Redesigning a nanobody against a bacterial CYTH domain protein

The target is a bacterial protein containing a CYTH domain. The site consists mostly of beta strands and adjoining loops, with many acidic residues and a few arginines.

Target sequence: MAVEIERKFLVVGDDWRDGAVPSRIRQAYLVRDPGRSVRVRDEDGRITLTIKGPGTDPQGRSRSEYEYELPAADADGLFALCEPGMIDKTRHRVDVAGRTWEVDEFHGRLAPLVLAEVELDDADADVVLPHWAGREVTGEPAYTNGALSRRA

The starting binder is a 126-residue nanobody: EVQLVESGGGVVQPGGSLRLSCAASGFTFDDNNMHWVRQAPGKGPEWVSSISPDSGTILYADSVKGRFTISRDNSKNTLYLQMNSLRPEDTALYYCARTRYIRRPGRRSRYLLDYSSQGTLVTVSS

The two are predicted to dock like this:
């Protein structure tokens, strides 16, 4: 069973833009229950459904996750069924010391929030932090996508 | 086999224009996000622009906004980059790329770029 392991940071400065490859993301939730979420995401026209279960790690760094691609023609209809609280962000993918970091630049009501994430194969992996990686917010409830989707 | 072949590079004076083309084969072009990436001598790759399959989502690097226009012709499996008001800092080897999603069972797909091997050289100098 595959498990997502990641670390999350607030971002300082904008040097992360050099060499980054962006994608535009809009996403919203059909379900935001404790221990289970169902999310619709449009990333550059690719539509996915993501189901996340409860955390599997005491520090909140890992959760079961299931992702399915959906027909692009269904995007508007699916978003119309979602709860209010659309997230609109640009995800910038940048390589740092052989690892891909995802720097999410939030738009609209969440602006000017910028969060960086790095996926790991191992929770104990050593990670070279770029200078623009600020305070680590891994596992902080306020910075989950679910919490951000509800932020006014 | 996937092939991406760029053309249209050359030498141009500052303020000039060039139009790059990328001929694609070996995959369903109409289903793929396409990108231009450039690499200046001695530097790492720099993303320039992206376009969705239906051209409904288009993104530009800040350094090229207002000067470059990405487009595609799905009937010809061809990606284009119209470069206007060229500057010396636009000098680079220009590559096209497609988005590749790597399916991981029970996990989210990974988003990667699949680059051409050659590129087309653009030199902006007086």
């Amino acid at each position: 069973m595959a498990v997502e392991i990641e670390r999350k940071f607030l971002v300082v400065g904008d040097d992360w833009r050099d060499g980054a490859v962006p994608s535009r993301i809009r996403q919203a939730y059909l379900v935001r229950d404790p221990g289970r979420s169902v999310r619709v995401r449009d990333e550059d026209g690719r539509i996915t459904l993501t189901i996340k279960g409860p955390g599997t790690d005491p520090q909140g760094r890992s959760r079961s996750e299931y992702e399915y691609e959906l027909p692009a023609a269904d995007a508007d209809g699916l978003f119309a069924l979602c709860e209010p609280g659309m997230i609109d962000k640009t995800r910038h993918r940048v390589d740092v010391a052989g690892r891909t970091w995802e720097v999410d630049e939030f738009h609209g009501r969440l602006a000017p929030l910028v969060l960086a994430e790095v996926e790991l194969d191992d929770a104990d992996a050593d990670v070279v932090l770029p200078h623009w990686a600020g305070r680590e917010v891994t596992g902080e409830p306020a910075y989950t996508n679910g919490a951000l989707s509800r932020r006014a | 086999e996937v092939q991406l072949v760029e053309s249209g590079g050359g030498v141009v004076q500052p303020g000039g224009s060039l139009r790059l083309s990328c001929a694609a084969s070996g995959f369903t072009f109409d289903d793929n996000n396409m990108h231009w990436v450039r690499q200046a001598p001695g530097k790492g790759p720099e993303w320039v622009s992206s376009i969705s399959p239906d051209s409904g989502t288009i993104l530009y690097a800040d350094s090229v906004k207002g000067r470059f226009t990405i487009s595609r012709d799905n009937s010809k499996n061809t990606l284009y980059l119209q470069m206007n008001s060229l500057r010396p800092e636009d000098t680079a080897l220009y590559y096209c790329a497609r988005t590749r999603y790597i399916r991981r069972p029970g996990r989210r797909s990974r988003y990667l770029l699949d680059y051409s091997s050659q590129g087309t050289l653009v030199t902006v100098s007086s």

Numbering runs sequentially along each chain and follows no antibody scheme. All structures and binding effects here are computed predictions, not measurements.

At the start, the nanobody's long third loop, CDR3, places Arg104 and Arg107 by target Glu119, and Arg108 by target Glu4 and Glu6. Binder Asn33 meets target Asp44, while binder Trp47, Leu59 and Leu113 cover the target's stretch from Val21 to Ser23. Each round edits the template, meaning the best nanobody so far.

Round 1 makes Arg103Tyr, replacing an arginine that hydrogen-bonds to the backbone of target Glu67. The variant shows a predicted gain in affinity and becomes the template. The tyrosine only grazes that glutamate, but binder Gly106 and Arg107 gain backbone hydrogen bonds to the main chain of target Glu65. The benefit may therefore lie in how the loop settles.

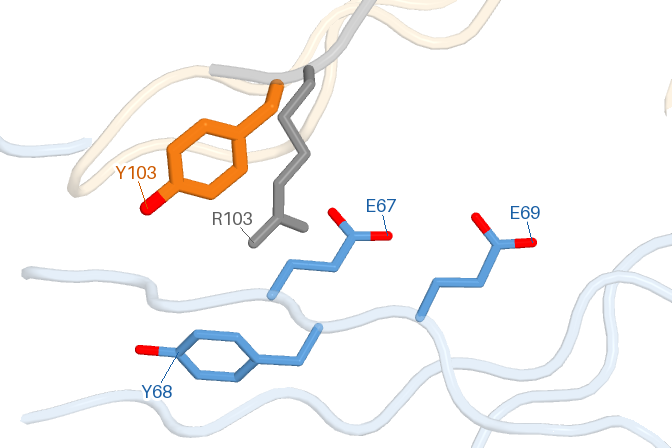
Arg103Tyr beside target Glu67, Tyr68 and Glu69, with the old side chain gray, the new one orange and target residues blue. Only one of the repeated predictions is pictured each time, with dashes for its possible hydrogen bonds; a bond that most other predictions lack is treated as absent in the text.

Round 2 tries Asn33Ala/Arg108Pro. In this template Asn33 just brushes target Asp44, while Arg108 forms salt bridges with target Glu4, Glu6, Glu102 and Glu117. The pair seems to diminish predicted affinity and is dropped. Ala33 has no lasting contact, Pro108 merely skims target Glu65, and the nanobody shifts. Losing the salt bridges is a likely cause, though the edits are not separated.

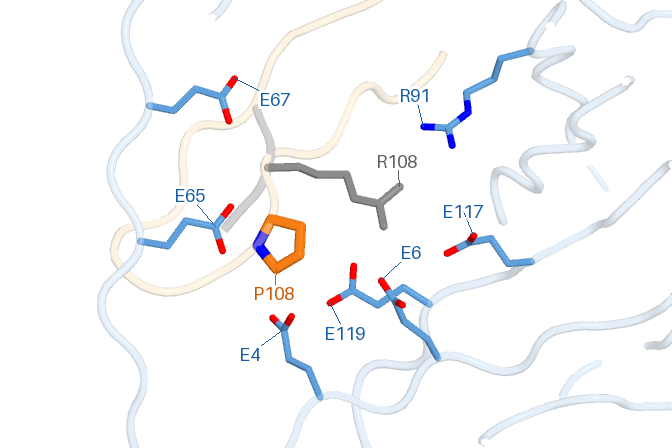
Arg108Pro among target Glu4, Glu6, Glu65 and Glu117.

Round 3 combines Pro105Met/Gly106Leu/Tyr111Asp. Pro105 lightly touches target Ala2, Gly106 bonds backbone to backbone with target Glu65, and Tyr111 rests on target Arg93. The model points to a much worse binder, and the template stays. No reliable bound structure emerges. Leucine may hinder a backbone shape that glycine allows, and aspartate trades an aromatic surface for negative charge near an acidic site.

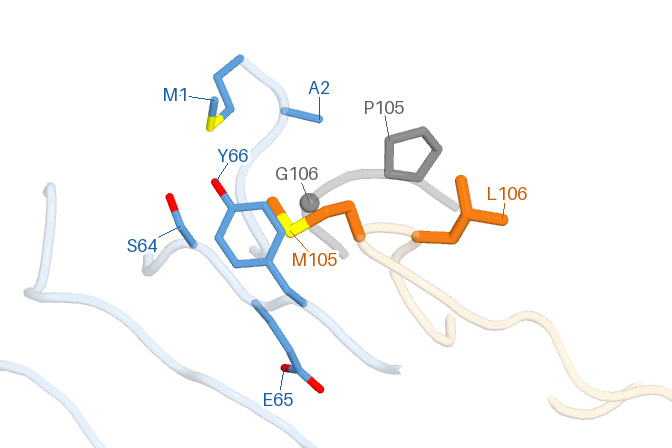
Gly106Leu and Pro105Met, overlaid on the earlier pose, near target Ala2, Ser64 and Glu65.

Round 4 makes Arg108Ile alone, changing the residue that bridges the target's glutamate cluster. Relative to the template, the variant is expected to bind far worse and is discarded. It cannot be placed on the target with confidence. A short, branched hydrocarbon presumably cannot replace a long, positive side chain among carboxylates.

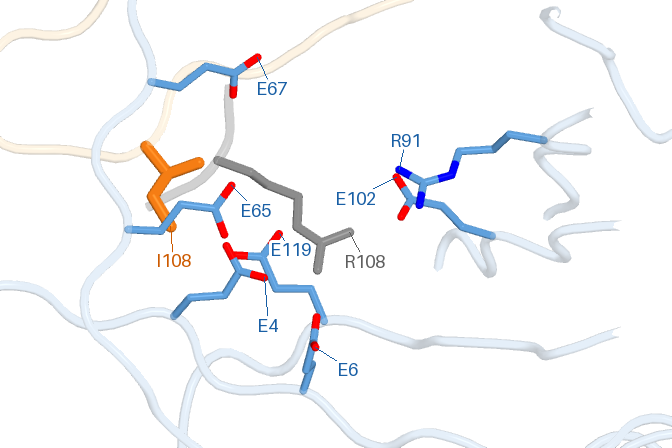
Arg108Ile, overlaid on the earlier pose, among target Glu4, Glu6 and Glu102.

Round 5 tries Arg100Asn/Tyr103Arg/Leu113Pro. Arg100 has no stable target contact, Tyr103 grazes target Glu67, and Leu113 lies against target Val21. In the model, the set strongly disfavors complex formation, so it is rejected. With no dependable pose, contacts cannot assign the blame, but altering both ends of CDR3 may disturb its shape.

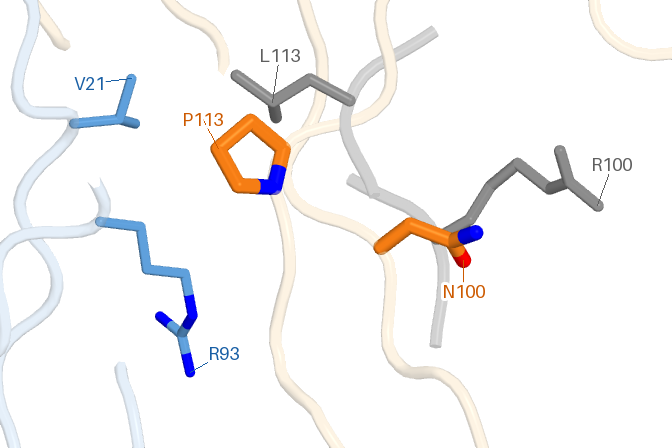
Leu113Pro and Arg100Asn with target Val21 and Arg93.

Round 6 pairs Ser52Tyr/Arg104Tyr. Ser52 brushes target Asp44, and Arg104 forms a salt bridge with target Glu119. Think of this as a large downgrade to predicted binding, which leaves the template in place. The bound arrangement becomes uncertain. Crowding at position 52, the lost charge at 104, or both could be responsible.

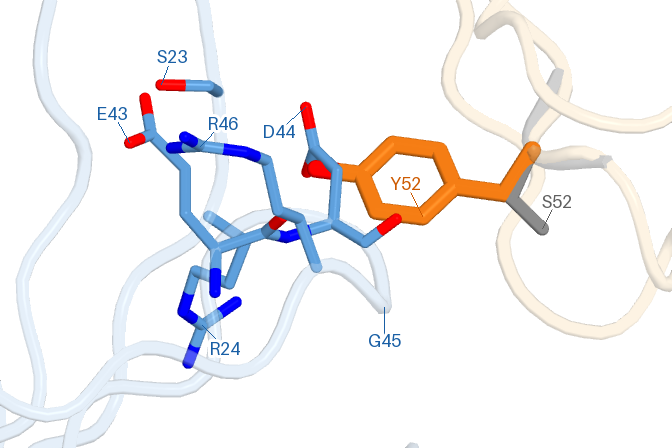
Ser52Tyr, overlaid on the earlier pose, beside target Glu43, Asp44 and Gly45.

Round 7 makes Ser50Leu/Thr57Ile. Ser50 has no lasting contact, and Thr57 only just reaches target Asp44. Assessed against the target, the variant gains predicted affinity and becomes the template. Both new side chains pack against target Asp44, although binder Leu59 loses its contact with target Pro22. The larger aliphatic groups probably fill space beside this target loop, but neither can take the credit alone.

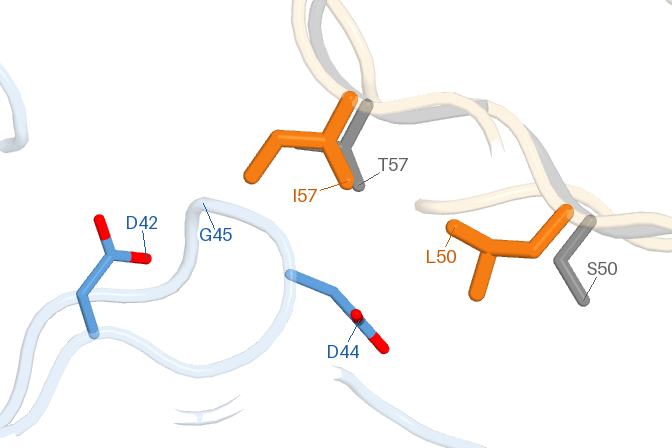
Thr57Ile and Ser50Leu near target Asp42, Asp44 and Gly45.

Round 8 tests Arg107Pro. The arginine now has a salt bridge to target Asp121 as well as its backbone bond to target Glu65. The edit seems to diminish modelled affinity sharply and is not kept. No trustworthy pose remains. Proline lacks both the charge and a backbone NH, and it restricts the loop's shape; any of these could matter.

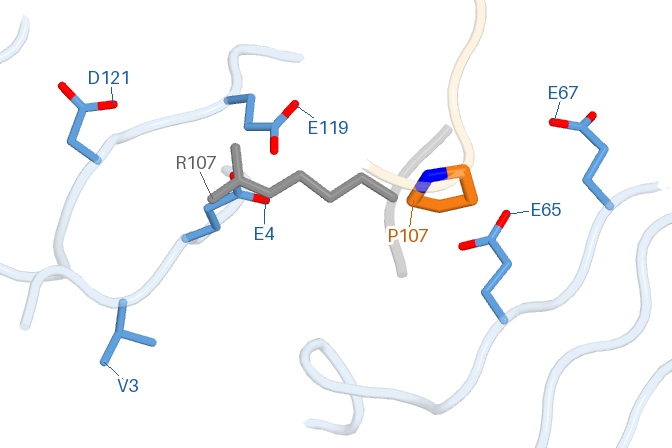
Arg107Pro with target Glu65, Glu119 and Asp121.

Round 9 tries Gly106Glu/Leu113Gln. The backbone of Gly106 bonds to those of target Glu4 and Glu65, and Leu113 covers target Val21. The prediction is a far worse binder, so the template stands. The variant finds no convincing placement. Glutamate may be repelled by the target's acids or strain the loop, while polar glutamine may suit the valine poorly.

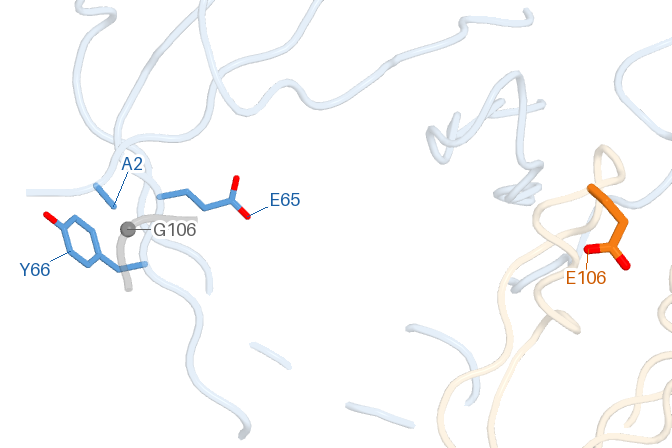
Gly106Glu, overlaid on the earlier pose, near target Ala2, Glu65 and Tyr66.

Round 10 makes the reversal Tyr103Arg, where the tyrosine grazes target Glu67. The variant is expected to bind about as well as the template, which is retained. Arginine recovers its hydrogen bond to that glutamate's backbone. Tyrosine's earlier advantage seems to depend on the rest of the sequence, in a way the contacts do not explain.

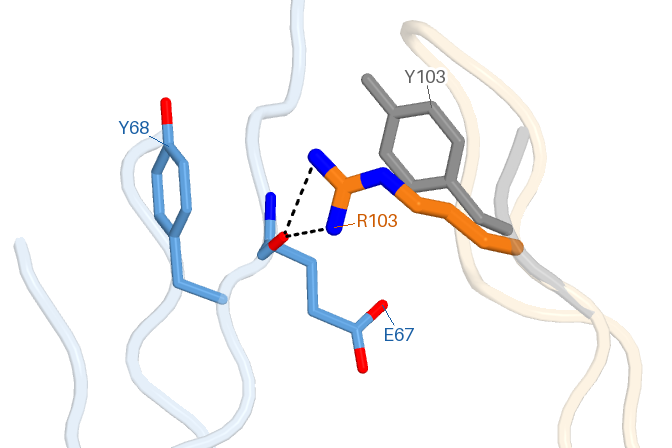
Tyr103Arg beside target Glu67 and Tyr68.

Round 11 combines Gly106Lys/Arg108Tyr/Tyr111Arg. The old residues supply, respectively, backbone bonds to target Glu4 and Glu65, salt bridges to the glutamate cluster, and packing against target Arg93. The combination is computed to disfavor the complex strongly and is dropped. No pose is well supported. Positive charge added elsewhere in the loop apparently cannot make up for these particular residues.

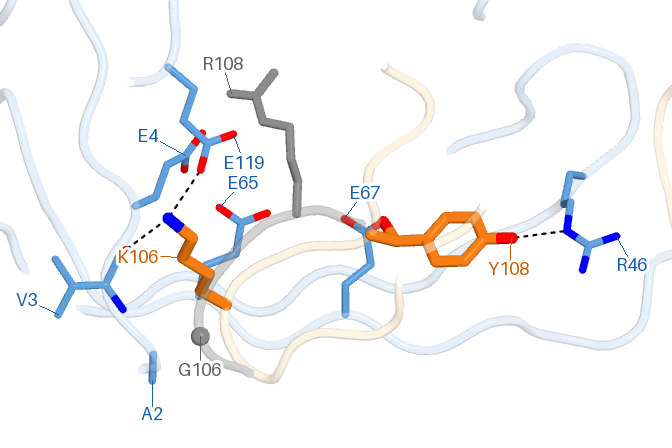
Arg108Tyr and Gly106Lys near target Glu4, Glu65, Glu67 and Glu119.

Round 12 makes Pro53Trp, at a position with no persistent target contact. Think of it as a neutral edit for predicted binding; the template is unchanged. The tryptophan hydrogen-bonds to the backbone of target Gly45 and leans on target Ala72, as suits a broad ring with an NH donor. Why these contacts bring no clear gain is not evident.

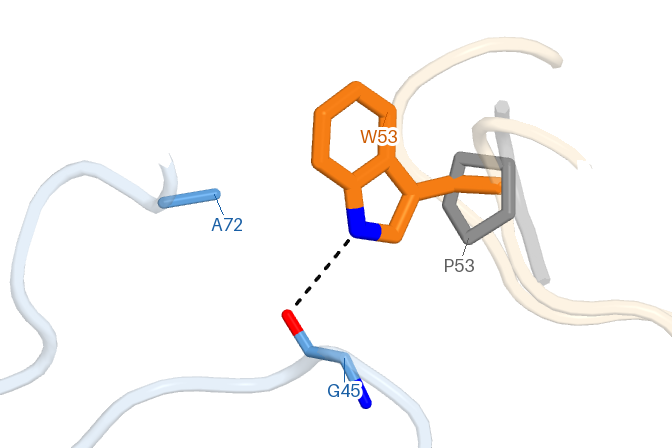
Pro53Trp with target Gly45 and Ala72.

Round 13 tests Asp30Ser, replacing a residue that makes no regular contact with the target. The variant shows essentially no change in predicted affinity and is not adopted. Serine also stays out of contact, so this charge is probably too distant to matter.

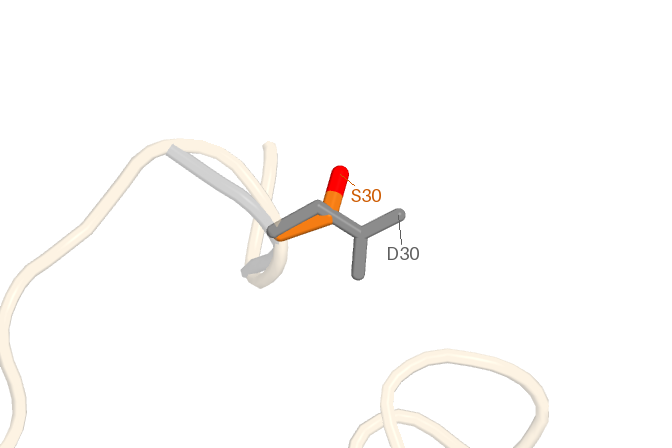
Asp30Ser, with no target residue near enough to draw.

Round 14 pairs Asn33His/Arg108Asn. Asn33 lies against target Asp44 and bonds to its backbone, while Arg108 engages the glutamate cluster. The pair seems to diminish computed affinity greatly and is rejected. His33 keeps the hydrogen bond, but Asn108 only skims target Glu4, Glu65 and Glu67. Binder Arg107 also loses target Asp121, and binder Leu59 loses target Ser23. Given round 4, the missing arginine is the likelier cause.

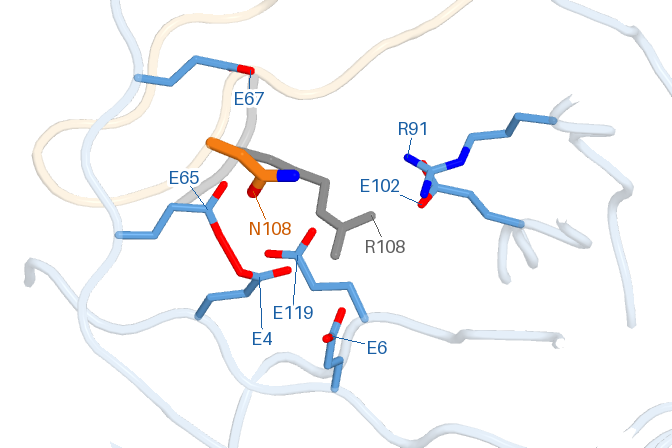
Arg108Asn among target Glu4, Glu6, Glu65 and Glu67.

Round 15 combines Pro53Trp/Ile57Thr/Tyr103Arg. Pro53 has no steady partner, Ile57 rests on target Asp44, and Tyr103 grazes target Glu67. The model points to a better binder, which becomes the template. Trp53 again reaches target Gly45 and Ala72, Thr57 keeps the packing against target Asp44, and Arg103 brushes target Glu67 and Tyr68. The edits at 53 and 103 were each neutral alone, so the gain may come from a more polar threonine beside the aspartate, or from the combination.

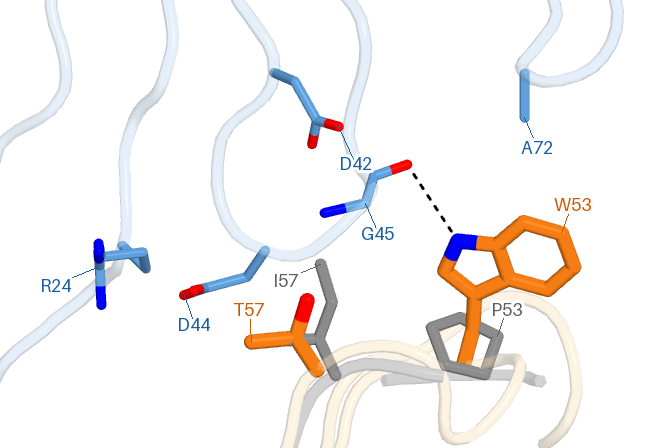
Ile57Thr and Pro53Trp near target Asp44, Gly45 and Ala72.

Round 16 tries Leu50Ser/Leu113Pro, replacing leucines that touch target Asp44 and Val21, respectively. Relative to the template, the variant is expected to bind about the same and is not carried forward. The pose shifts: Ser50 meets target Pro22, and Pro113 meets target Val21 and Arg93. Binder Trp53 loses its contacts, while binder Asp31 gains a salt bridge to target Arg46. The new contacts may offset those lost.

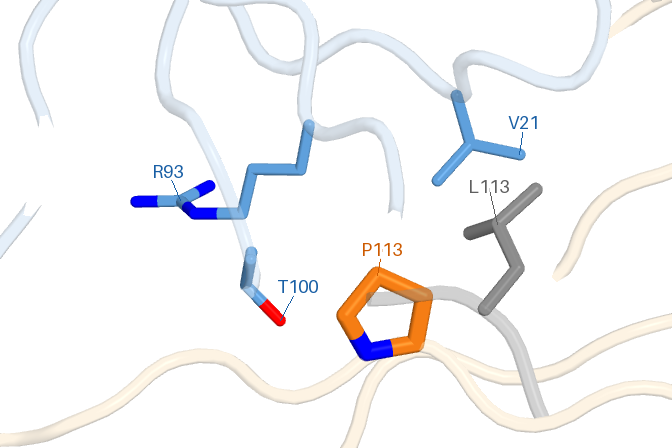
Leu113Pro near target Val21 and Arg93, with the old binder overlaid on the new pose.

Round 17 makes Arg108Tyr alone, again replacing the partner of target Glu4, Glu6, Glu102 and Glu117. The edit is predicted to disfavor complex formation, and the template stays. Tyrosine packs against target Glu4, Glu65 and Glu119, with a backbone hydrogen bond to the last. The salt bridges vanish, however, as does the bond from binder Gly106 to target Glu65. Aromatic packing seems an incomplete substitute for charge pairing.

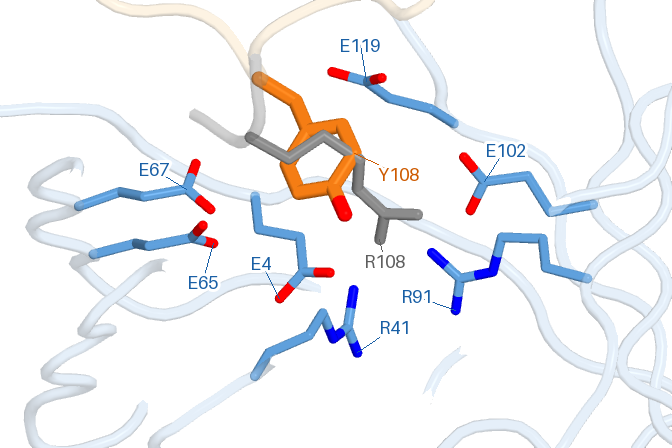
Arg108Tyr among target Glu4, Glu65, Glu102 and Glu119.

Round 18 combines Leu50Ser/Trp53Pro/Asp114Glu. Leu50 rests on target Asp44, Trp53 engages target Gly45 and Ala72, and Asp114 has no lasting contact. Think of this as a large downgrade to modelled binding; it is not kept. Ser50 and Glu114 make no stable contact, and Pro53 only brushes target Asp44. Stripping away the packing around this target loop is a plausible cause, though an effect of Glu114 cannot be excluded.

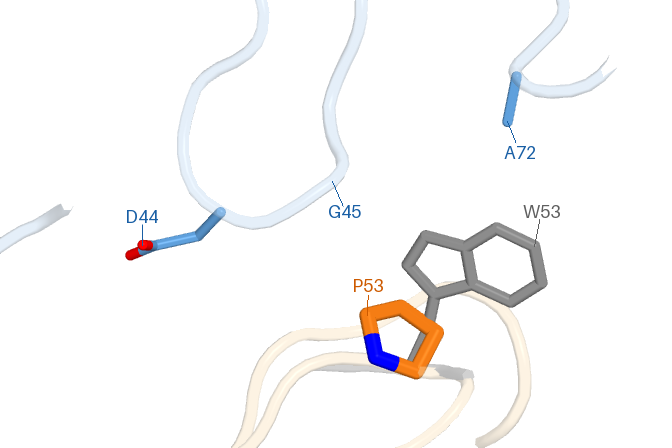
Trp53Pro with target Asp44, Gly45 and Ala72.

The best design overall is the template from round 15: EVQLVESGGGVVQPGGSLRLSCAASGFTFDDNNMHWVRQAPGKGPEWVSLISWDSGTILYADSVKGRFTISRDNSKNTLYLQMNSLRPEDTALYYCARTRYIRRPGRRSRYLLDYSSQGTLVTVSS

It is predicted to bind far better than the start, and its interface is modelled with confidence. Positions 57 and 103 have returned to their original residues, so the net change is just Ser50Leu/Pro53Trp.

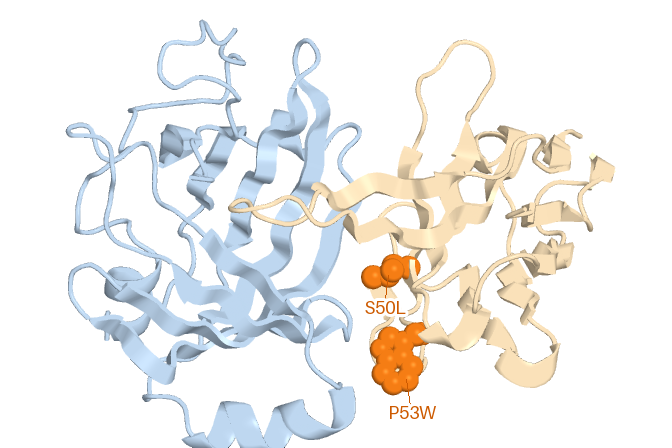
The final complex, with the target pale blue, the binder pale orange and the side chains that differ from the start as orange spheres.

Against this target, the predictions favor precisely placed positive charge in CDR3. The clearest case is binder Arg108, which reaches target Glu4, Glu6, Glu102 and Glu117 despite the nearby target Arg91. Binder Arg104 and Arg107 add salt bridges to target Glu119 and Asp121. The favored loop also keeps Gly106 and a non-proline residue at 107 for backbone pairing with target Glu65, and Tyr111 against target Arg93, although the evidence for 104, 106 and 111 comes only from combined edits.

Around target Asp44 and Gly45, the predictions favor aliphatic Leu50 together with aromatic Trp53 on the binder, alongside Asn33 and Thr57. Binder Trp47, Leu59 and Leu113 supply nonpolar cover from target Val21 to Ser23. Binder position 30 tolerates serine, and 103 accepts arginine or tyrosine. The changes to avoid, by these predictions, are an uncharged residue at 108, proline at 107 and, less certainly, bulk at 106 or the loss of Leu50 and Trp53 together.